# Designing a minibinder against a histidine phosphatase family protein

Our target is a histidine phosphatase family protein from Acidimicrobiia.

Target sequence: MSILLVRHGSAGDPYRWSGDDAERPLDAGGRDQADRLPDAVGPVLCGRPLAAIRSSRAVRCLQTVGPLAAHHGLAVDDDPALFEGGSSTTTKLVRRLAADPSVDGRVVVLCSHSDVIPDVVRDVVSDGAGLSGGRGCAYASVWELTVADGVVTHAHYHQ

Starting binder sequence: QPPFRDPEDQARNLAFLFWLLGHENEQRGFPAAAAALRALYEERLREVRRLRRERGRRRGYRSQ

Predicted complex (target, then binder):
Amino acid sequence: MSILLVRHGSAGDPYRWSGDDAERPLDAGGRDQADRLPDAVGPVLCGRPLAAIRSSRAVRCLQTVGPLAAHHGLAVDDDPALFEGGSSTTTKLVRRLAADPSVDGRVVVLCSHSDVIPDVVRDVVSDGAGLSGGRGCAYASVWELTVADGVVTHAHYHQ
Amino acid sequence: QPPFRDPEDQARNLAFLFWLLGHENEQRGFPAAAAALRALYEERLREVRRLRRERGRRRGYRSQ
Repeated sequence: MSILLVRHGSAGDPYRWSGDDAERPLDAGGRDQADRLPDAVGPVLCGRPLAAIRSSRAVRCLQTVGPLAAHHGLAVDDDPALFEGGSSTTTKLVRRLAADPSVDGRVVVLCSHSDVIPDVVRDVVSDGAGLSGGRGCAYASVWELTVADGVVTHAHYHQ
Repeated sequence: QPPFRDPEDQARNLAFLFWLLGHENEQRGFPAAAAALRALYEERLREVRRLRRERGRRRGYRSQ
């Protein structure tokens, strides 16, 4: 099975946004990125079914995976572990999914933030996972975590 | 490229880059380079914390 860590798309200038930052939406570039996400994710699935899409409650995250969810006929499930500031909780979620036999042979998408995804990648790499594909966490990028025997064994960056 | 350059995001991306390069150099048997890259990582991480505190004060200052 694989776990795909997707960073939300471009969402404008947080310094110019008034109100709750969790409500700050994708900008035009971010909406284009969201529309293209099904095409970016499709090859990574390698014929495996997409079992679930989980997302941070931030509007920009929900908007990023909306087209992917529609393409696959899935709902997007809010998950508190994926919100900003939750990187240790996110790593625990990743480890639970890796060990879960009900998703074996499938793909799970987790949409989150740039203060979360790098921490998770560092955690799995520190545990011994291999690393390839580049070094980044760009808007709408995908970190592919490969699972074998209940553990994450590799992290690959898709730009 | 991003349409807006967010200094906190930029610092965070550099911190992540330096950590990954440090790990690669350690795996390849280059401990001095790995240590230098870890120091750059820690410096960028301090900058992220500084910028986050600055953003928090601005929001609190403008809060309702």

Every structure and binding outcome here is predicted by computation, and none is measured.

Mutant 1. Relative to the starting design, our first reference, N13Q with L45K is predicted to make a better binder. In the binder's first helix, N13 only grazes the target, whereas the longer Q13 lies against target C137 and hydrogen-bonds to its backbone. In the second helix, K45 replaces a leucine with no lasting contact and forms a salt bridge with target D119, despite the like charge of target R122 nearby. The pose shifts: binder Y41 gains a hydrogen bond to R122, while binder F4 and F16 lose their packing on target Y15 and R122, respectively. We cannot divide the credit, and both edits enter the reference.

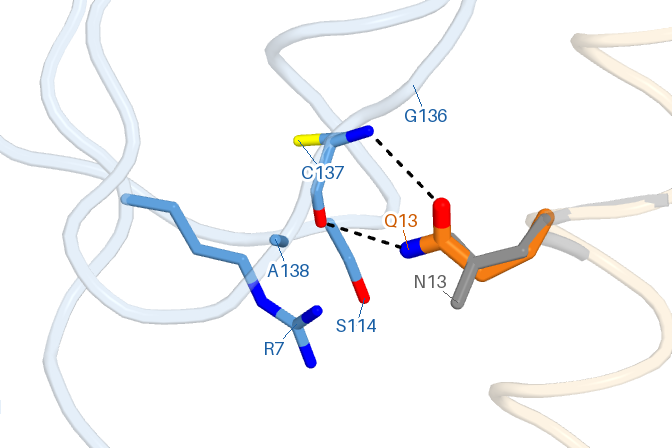
N13Q near target R7, S114, G136, C137 and A138, with the old side chain gray, the new one orange and target residues blue. Throughout, dashed lines are the polar contacts of just the one model drawn; a bond that most other predictions lack is treated as absent in the text.

Mutant 2. We make one change in the first helix, L21M, and the predicted outcome for binding is no change. Methionine rests against target R135 just as leucine does. Either can presumably cover the nonpolar stem of that arginine. We keep L21.

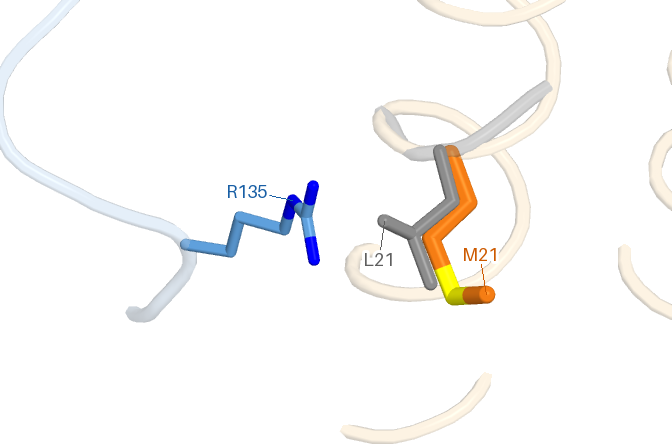
L21M beside target R135.

Mutant 3. With V48A, the binder may well bind more avidly, according to the prediction. Neither valine nor alanine at this second-helix position holds a contact with the target, but binder R52 gains a salt bridge with target E84. Perhaps the smaller side chain lets the helix settle differently, though the contacts don't show how. V48A joins N13Q and L45K in the reference.

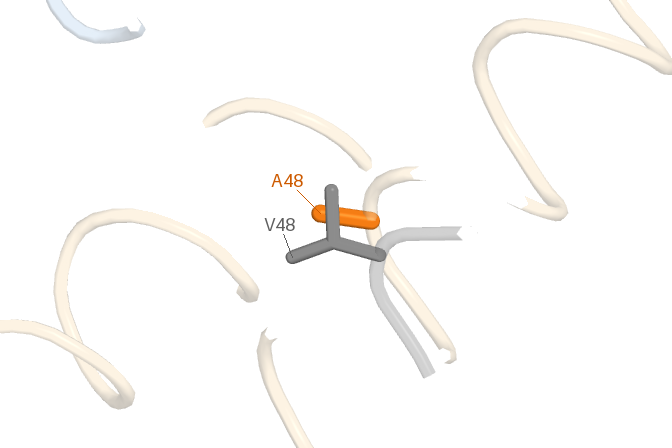
V48A, with no target residue close enough to draw.

Mutant 4. The R12Q variant's affinity is estimated to be close to that of the reference. In the first helix, R12 hydrogen-bonds to target S114 and leans on target D115; glutamine keeps only the latter contact. Meanwhile, binder R55 leaves target P14 and pairs with target E84. The S114 bond looks dispensable, or its loss is offset. R12 stays.

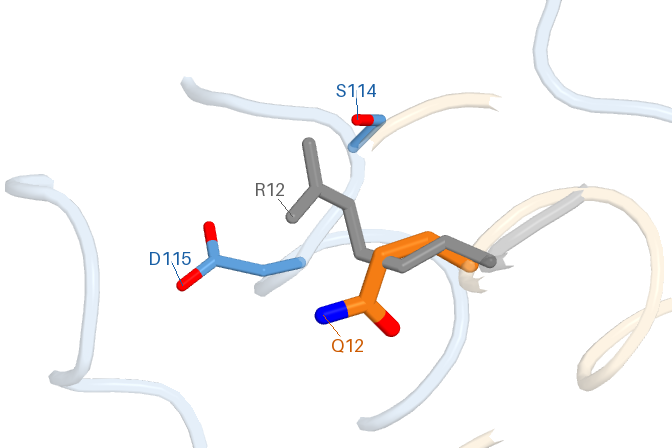
R12Q beside target S114 and D115.

Mutant 5. If we introduce L21Q and R58F, the predicted verdict for binding is no change. The polar Q21 hardly reaches target R135, where leucine sits against it. Late in the second helix, R58 only brushes target Y15, and phenylalanine finds no lasting partner. Neither original contact seems essential, and the reference stands.

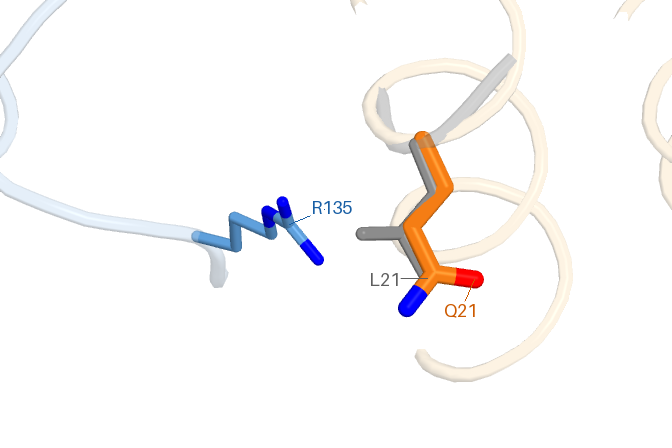
L21Q beside target R135.

Mutant 6. Relative to the reference, R12H with R62P makes an equivalent binder in the model. Histidine lies against target S114 and D115 without arginine's hydrogen bond, and binder R55 again trades target P14 for E84. Position 62, in the binder's tail, stays free of the target with either residue. We adopt neither edit.

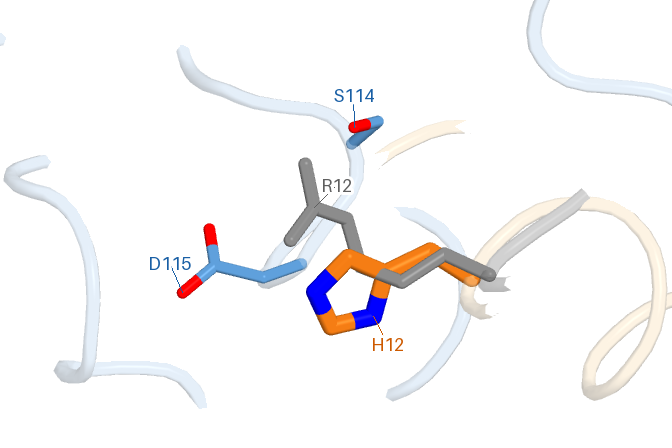
R12H beside target S114 and D115.

Mutant 7. Now we make two changes, L21H and K45Y, and binding is predicted to stay the same. Histidine takes over leucine's contact with target R135. Tyrosine replaces lysine's salt bridge to target D119 with a hydrogen bond and packing, and puts no positive charge near target R122. So a neutral hydrogen-bond donor may serve D119 about as well as a charged one. The reference is unchanged.

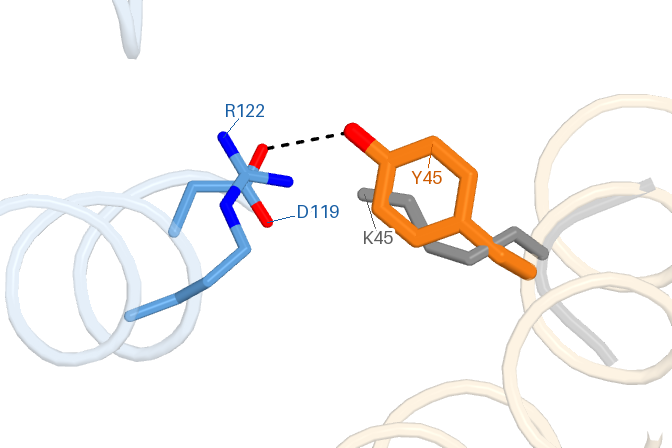
K45Y beside target D119 and R122.

Mutant 8. With Q1K and Q13L, we expect the binder to hold the target just as before. The N-terminal residue makes no stable contact in either form. Leucine cannot supply glutamine's hydrogen bond to the backbone of target C137, yet it still nestles against that residue. Reaching C137 may therefore matter more than bonding to it. Q1 and Q13 stay.

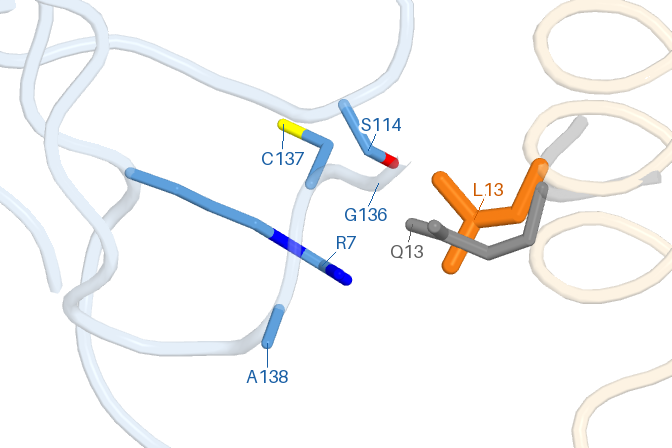
Q13L near target R7, S114, G136, C137 and A138.

Mutant 9. The estimated affinity of R62G is about that of the reference. Neither arginine nor glycine engages the target from this spot in the tail, so removing the side chain takes nothing from the interface. We keep R62.

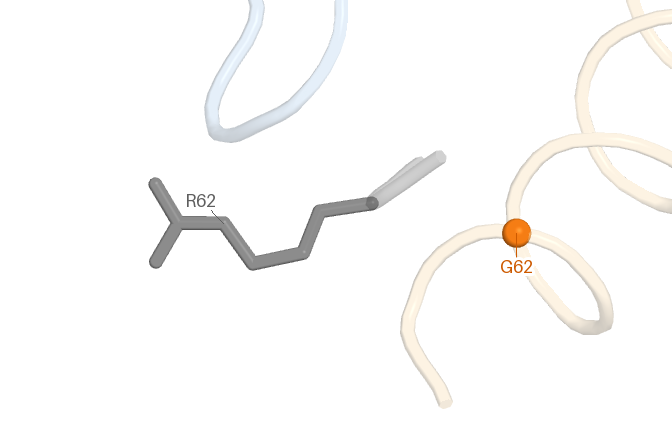
R62G, with the old binder laid onto the new pose and no target residue close enough to draw.

Mutant 10. If R52K is introduced, the computed verdict is no change in binding. From the second helix, R52 forms salt bridges with target E84 and D115, while the shorter lysine only skims D115. The contacts don't explain why that loss is tolerated, and it cautions us against crediting the E84 bridge for the gain in mutant 3. R52 stays.

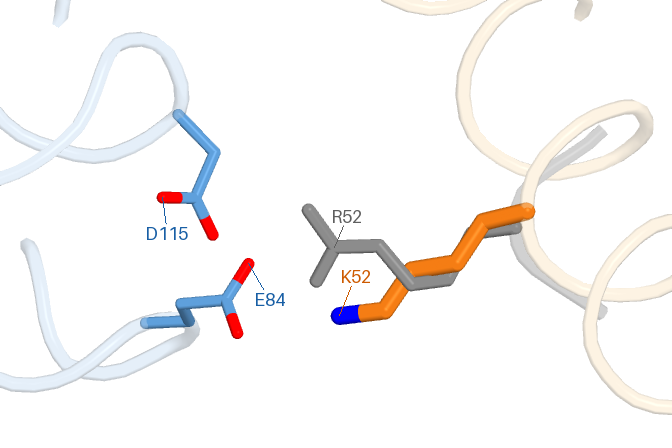
R52K beside target E84 and D115.

Mutant 11. Against the reference, Q13N with L20Y is predicted to make a poorer binder. Going back to asparagine gives up the contact with target C137. In the first helix, Y20 touches target L131 and R135 as leucine does, but its neighbors rearrange: binder F16 picks up R135 and binder W19 picks up L131, while binder L21 and E24 lose their packing and salt bridge, respectively, with R135. The shorter residue at 13, the bulkier one at 20, or both could be responsible. Neither is carried forward.

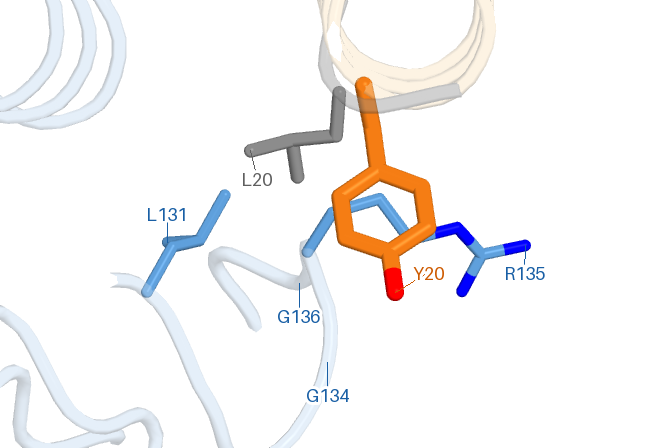
L20Y among target L131, G134, R135 and G136.

Mutant 12. We change the binder by W19K and R52G, and the predicted outcome is a steep decline. In the reference, W19 in the first helix lies across target R122 and V125, and R52 pairs with target E84 and D115. The mutant cannot be placed reliably, so we have no new contacts to read. Plausibly, lysine is a poor substitute for a broad ring next to a positive arginine, and glycine may loosen the second helix. We discard both edits.

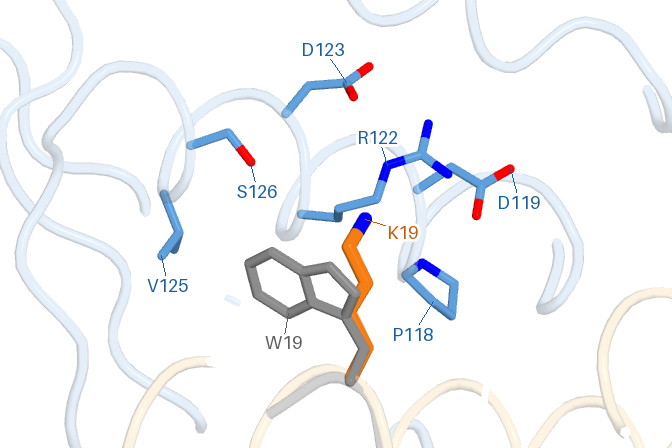
W19K, laid onto the earlier design's pose, near target P118, D119, R122, D123, V125 and S126.

Mutant 13. With W19Q and L21D, the binder is expected to bind far less avidly. Glutamine keeps tryptophan's contact with target R122 but misses target V125. Aspartate turns leucine's packing on target R135 into a salt bridge, yet binder Y41 and K45 lose their bonds to target R122 and D119. Since position 21 accepts other substitutions, and mutant 12 also lacks the tryptophan, I suspect the loss of W19, although no mutant tests it alone. The reference stands.

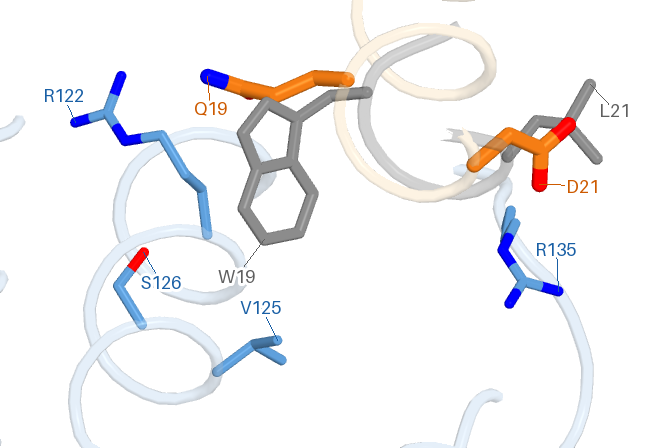
W19Q and L21D near target R122, V125, S126 and R135.

Mutant 14. For R55E with R59K, both late in the second helix, the estimated affinity is close to the reference's. R55 rests on target P14 and Y15 and pairs with target D21, close to the positive target R24; glutamate retains only Y15. Where R59 scarcely touches the target, lysine hydrogen-bonds to the backbone of target P14 and W17 and leans on Y15. Gains and losses may cancel, or may both be unimportant. We keep the arginines.

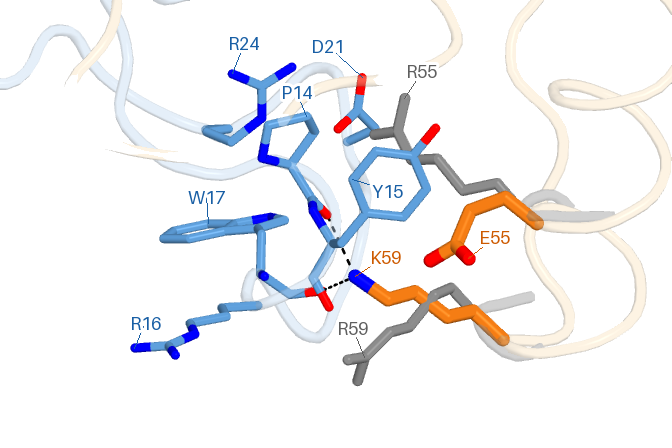
R59K and R55E near target P14, Y15, R16, W17, D21 and R24.

Mutant 15. If we introduce L17F and R55K, the modelled verdict is again unchanged binding. In the first helix, phenylalanine meets target R135 as leucine does, so there appears to be room for a ring. K55 keeps target P14 and Y15 but drops both the bridge to target D21 and the like-charge approach to target R24. Neither edit is kept.

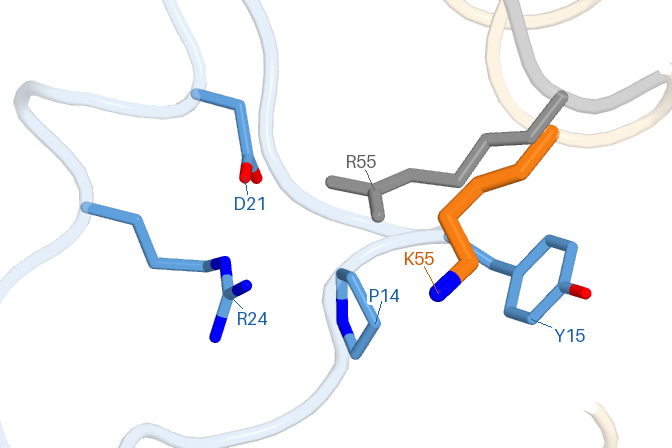
R55K near target P14, Y15, D21 and R24.

Mutant 16. Relative to the reference, Y41N makes a poorer binder by prediction. From the second helix, tyrosine hydrogen-bonds to target R122, but the much shorter asparagine has no lasting target contact. Binder K45 also loses its salt bridge with target D119. Tyrosine's reach, and perhaps its bulk, seems to hold this part of the interface together, so Y41 stays.

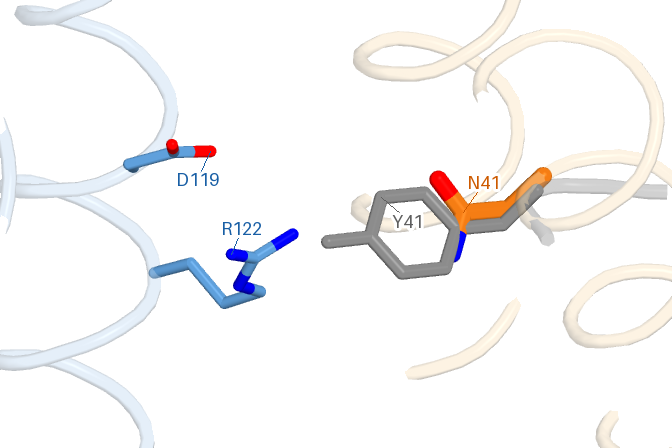
Y41N near target D119 and R122.

Mutant 17. We make the change R55Q, and the computed outcome is no change in binding. Glutamine gives up arginine's bridge to target D21, but stays on target Y15 and hydrogen-bonds to the backbone of target P14. Positive, negative and neutral side chains have all been tolerated here, suggesting that charge matters little. We keep R55.

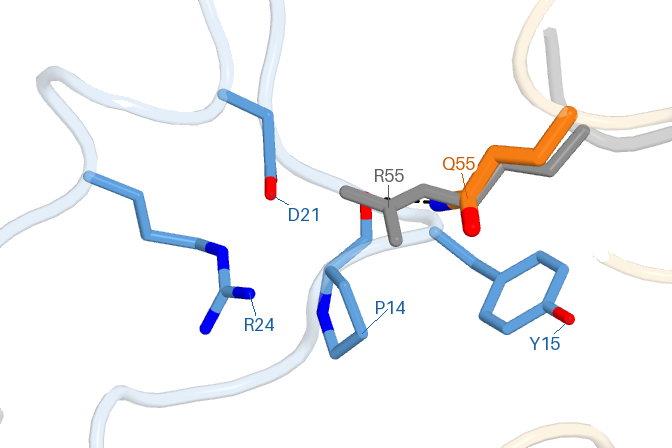
R55Q near target P14, Y15, D21 and R24.

Mutant 18. With R59Q, the binder may well bind just as before, the model suggests. Arginine only brushes target W17 and G19, whereas glutamine hydrogen-bonds to the backbone of target P14 and W17. Binder Y61 also comes to rest on target D20. These added contacts bring no evident benefit, perhaps because they are exposed to competing water. R59 stays.

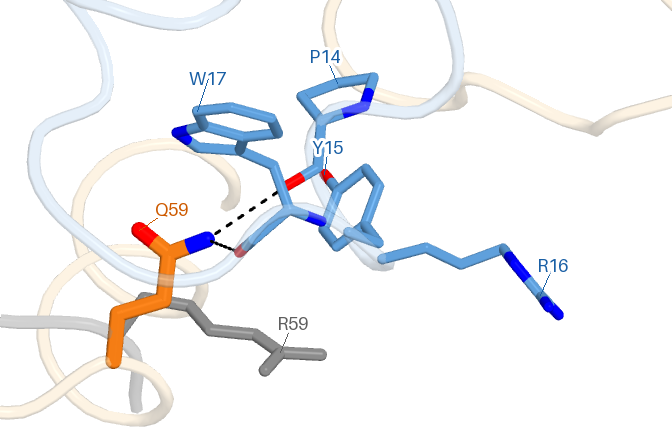
R59Q near target P14, Y15, R16 and W17.

Mutant 19. The Q1T variant's affinity is estimated to be much like that of the reference. Neither N-terminal residue holds on to the target. The hydrogen bond from binder R12 to target S114 disappears, once more at no apparent cost, and we keep Q1.

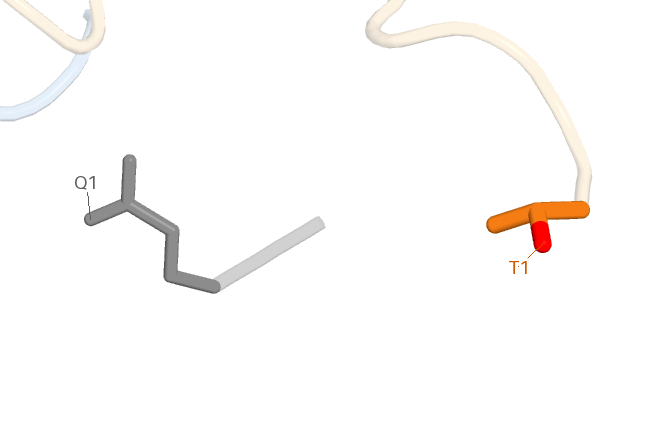
Q1T, with the old binder laid onto the new pose and no target residue close enough to draw.

Our best design is therefore mutant 3, carrying N13Q, L45K and V48A. It is predicted to bind better than the starting design, and its modelled interface is a confident one.

Final binder sequence: QPPFRDPEDQARQLAFLFWLLGHENEQRGFPAAAAALRALYEERKREARRLRRERGRRRGYRSQ

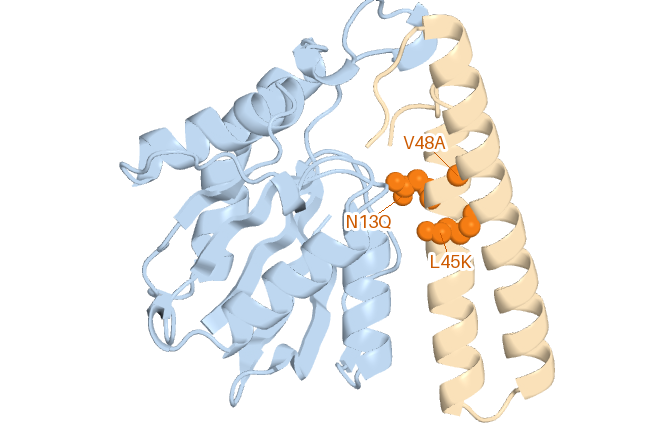
The whole final complex, with the target pale blue, the binder pale orange and the side chains that differ from the start as orange spheres.

So what does this target want? The predictions favor large, mostly nonpolar side chains along the binder's first helix, above all W19 over target R122 and V125. Beside it, binder F16 covers target P118, V121, G136 and W143, and binder L20 meets target L131 and R135. Binder D9 and E24 supply salt bridges to target R7 and R135. Those two acids and F16 are never edited, so their importance is inferred from contacts alone. At binder position 13, the predictions favor enough length to reach target C137, as glutamine or leucine provides.

On the binder's second helix, they favor tyrosine at 41 to reach target R122, a long hydrogen-bond donor such as lysine or tyrosine at 45 for target D119, and alanine over valine at 48. Binder positions 1, 12, 17, 21, 55, 58, 59 and 62 accept a change with little predicted effect, as does lysine at 52.

The predictions argue against shortening Y41 to asparagine. They also warn against polar replacements for W19, and against asparagine at 13, tyrosine at 20, aspartate at 21 and glycine at 52, though each of these edits is tested only in a pair.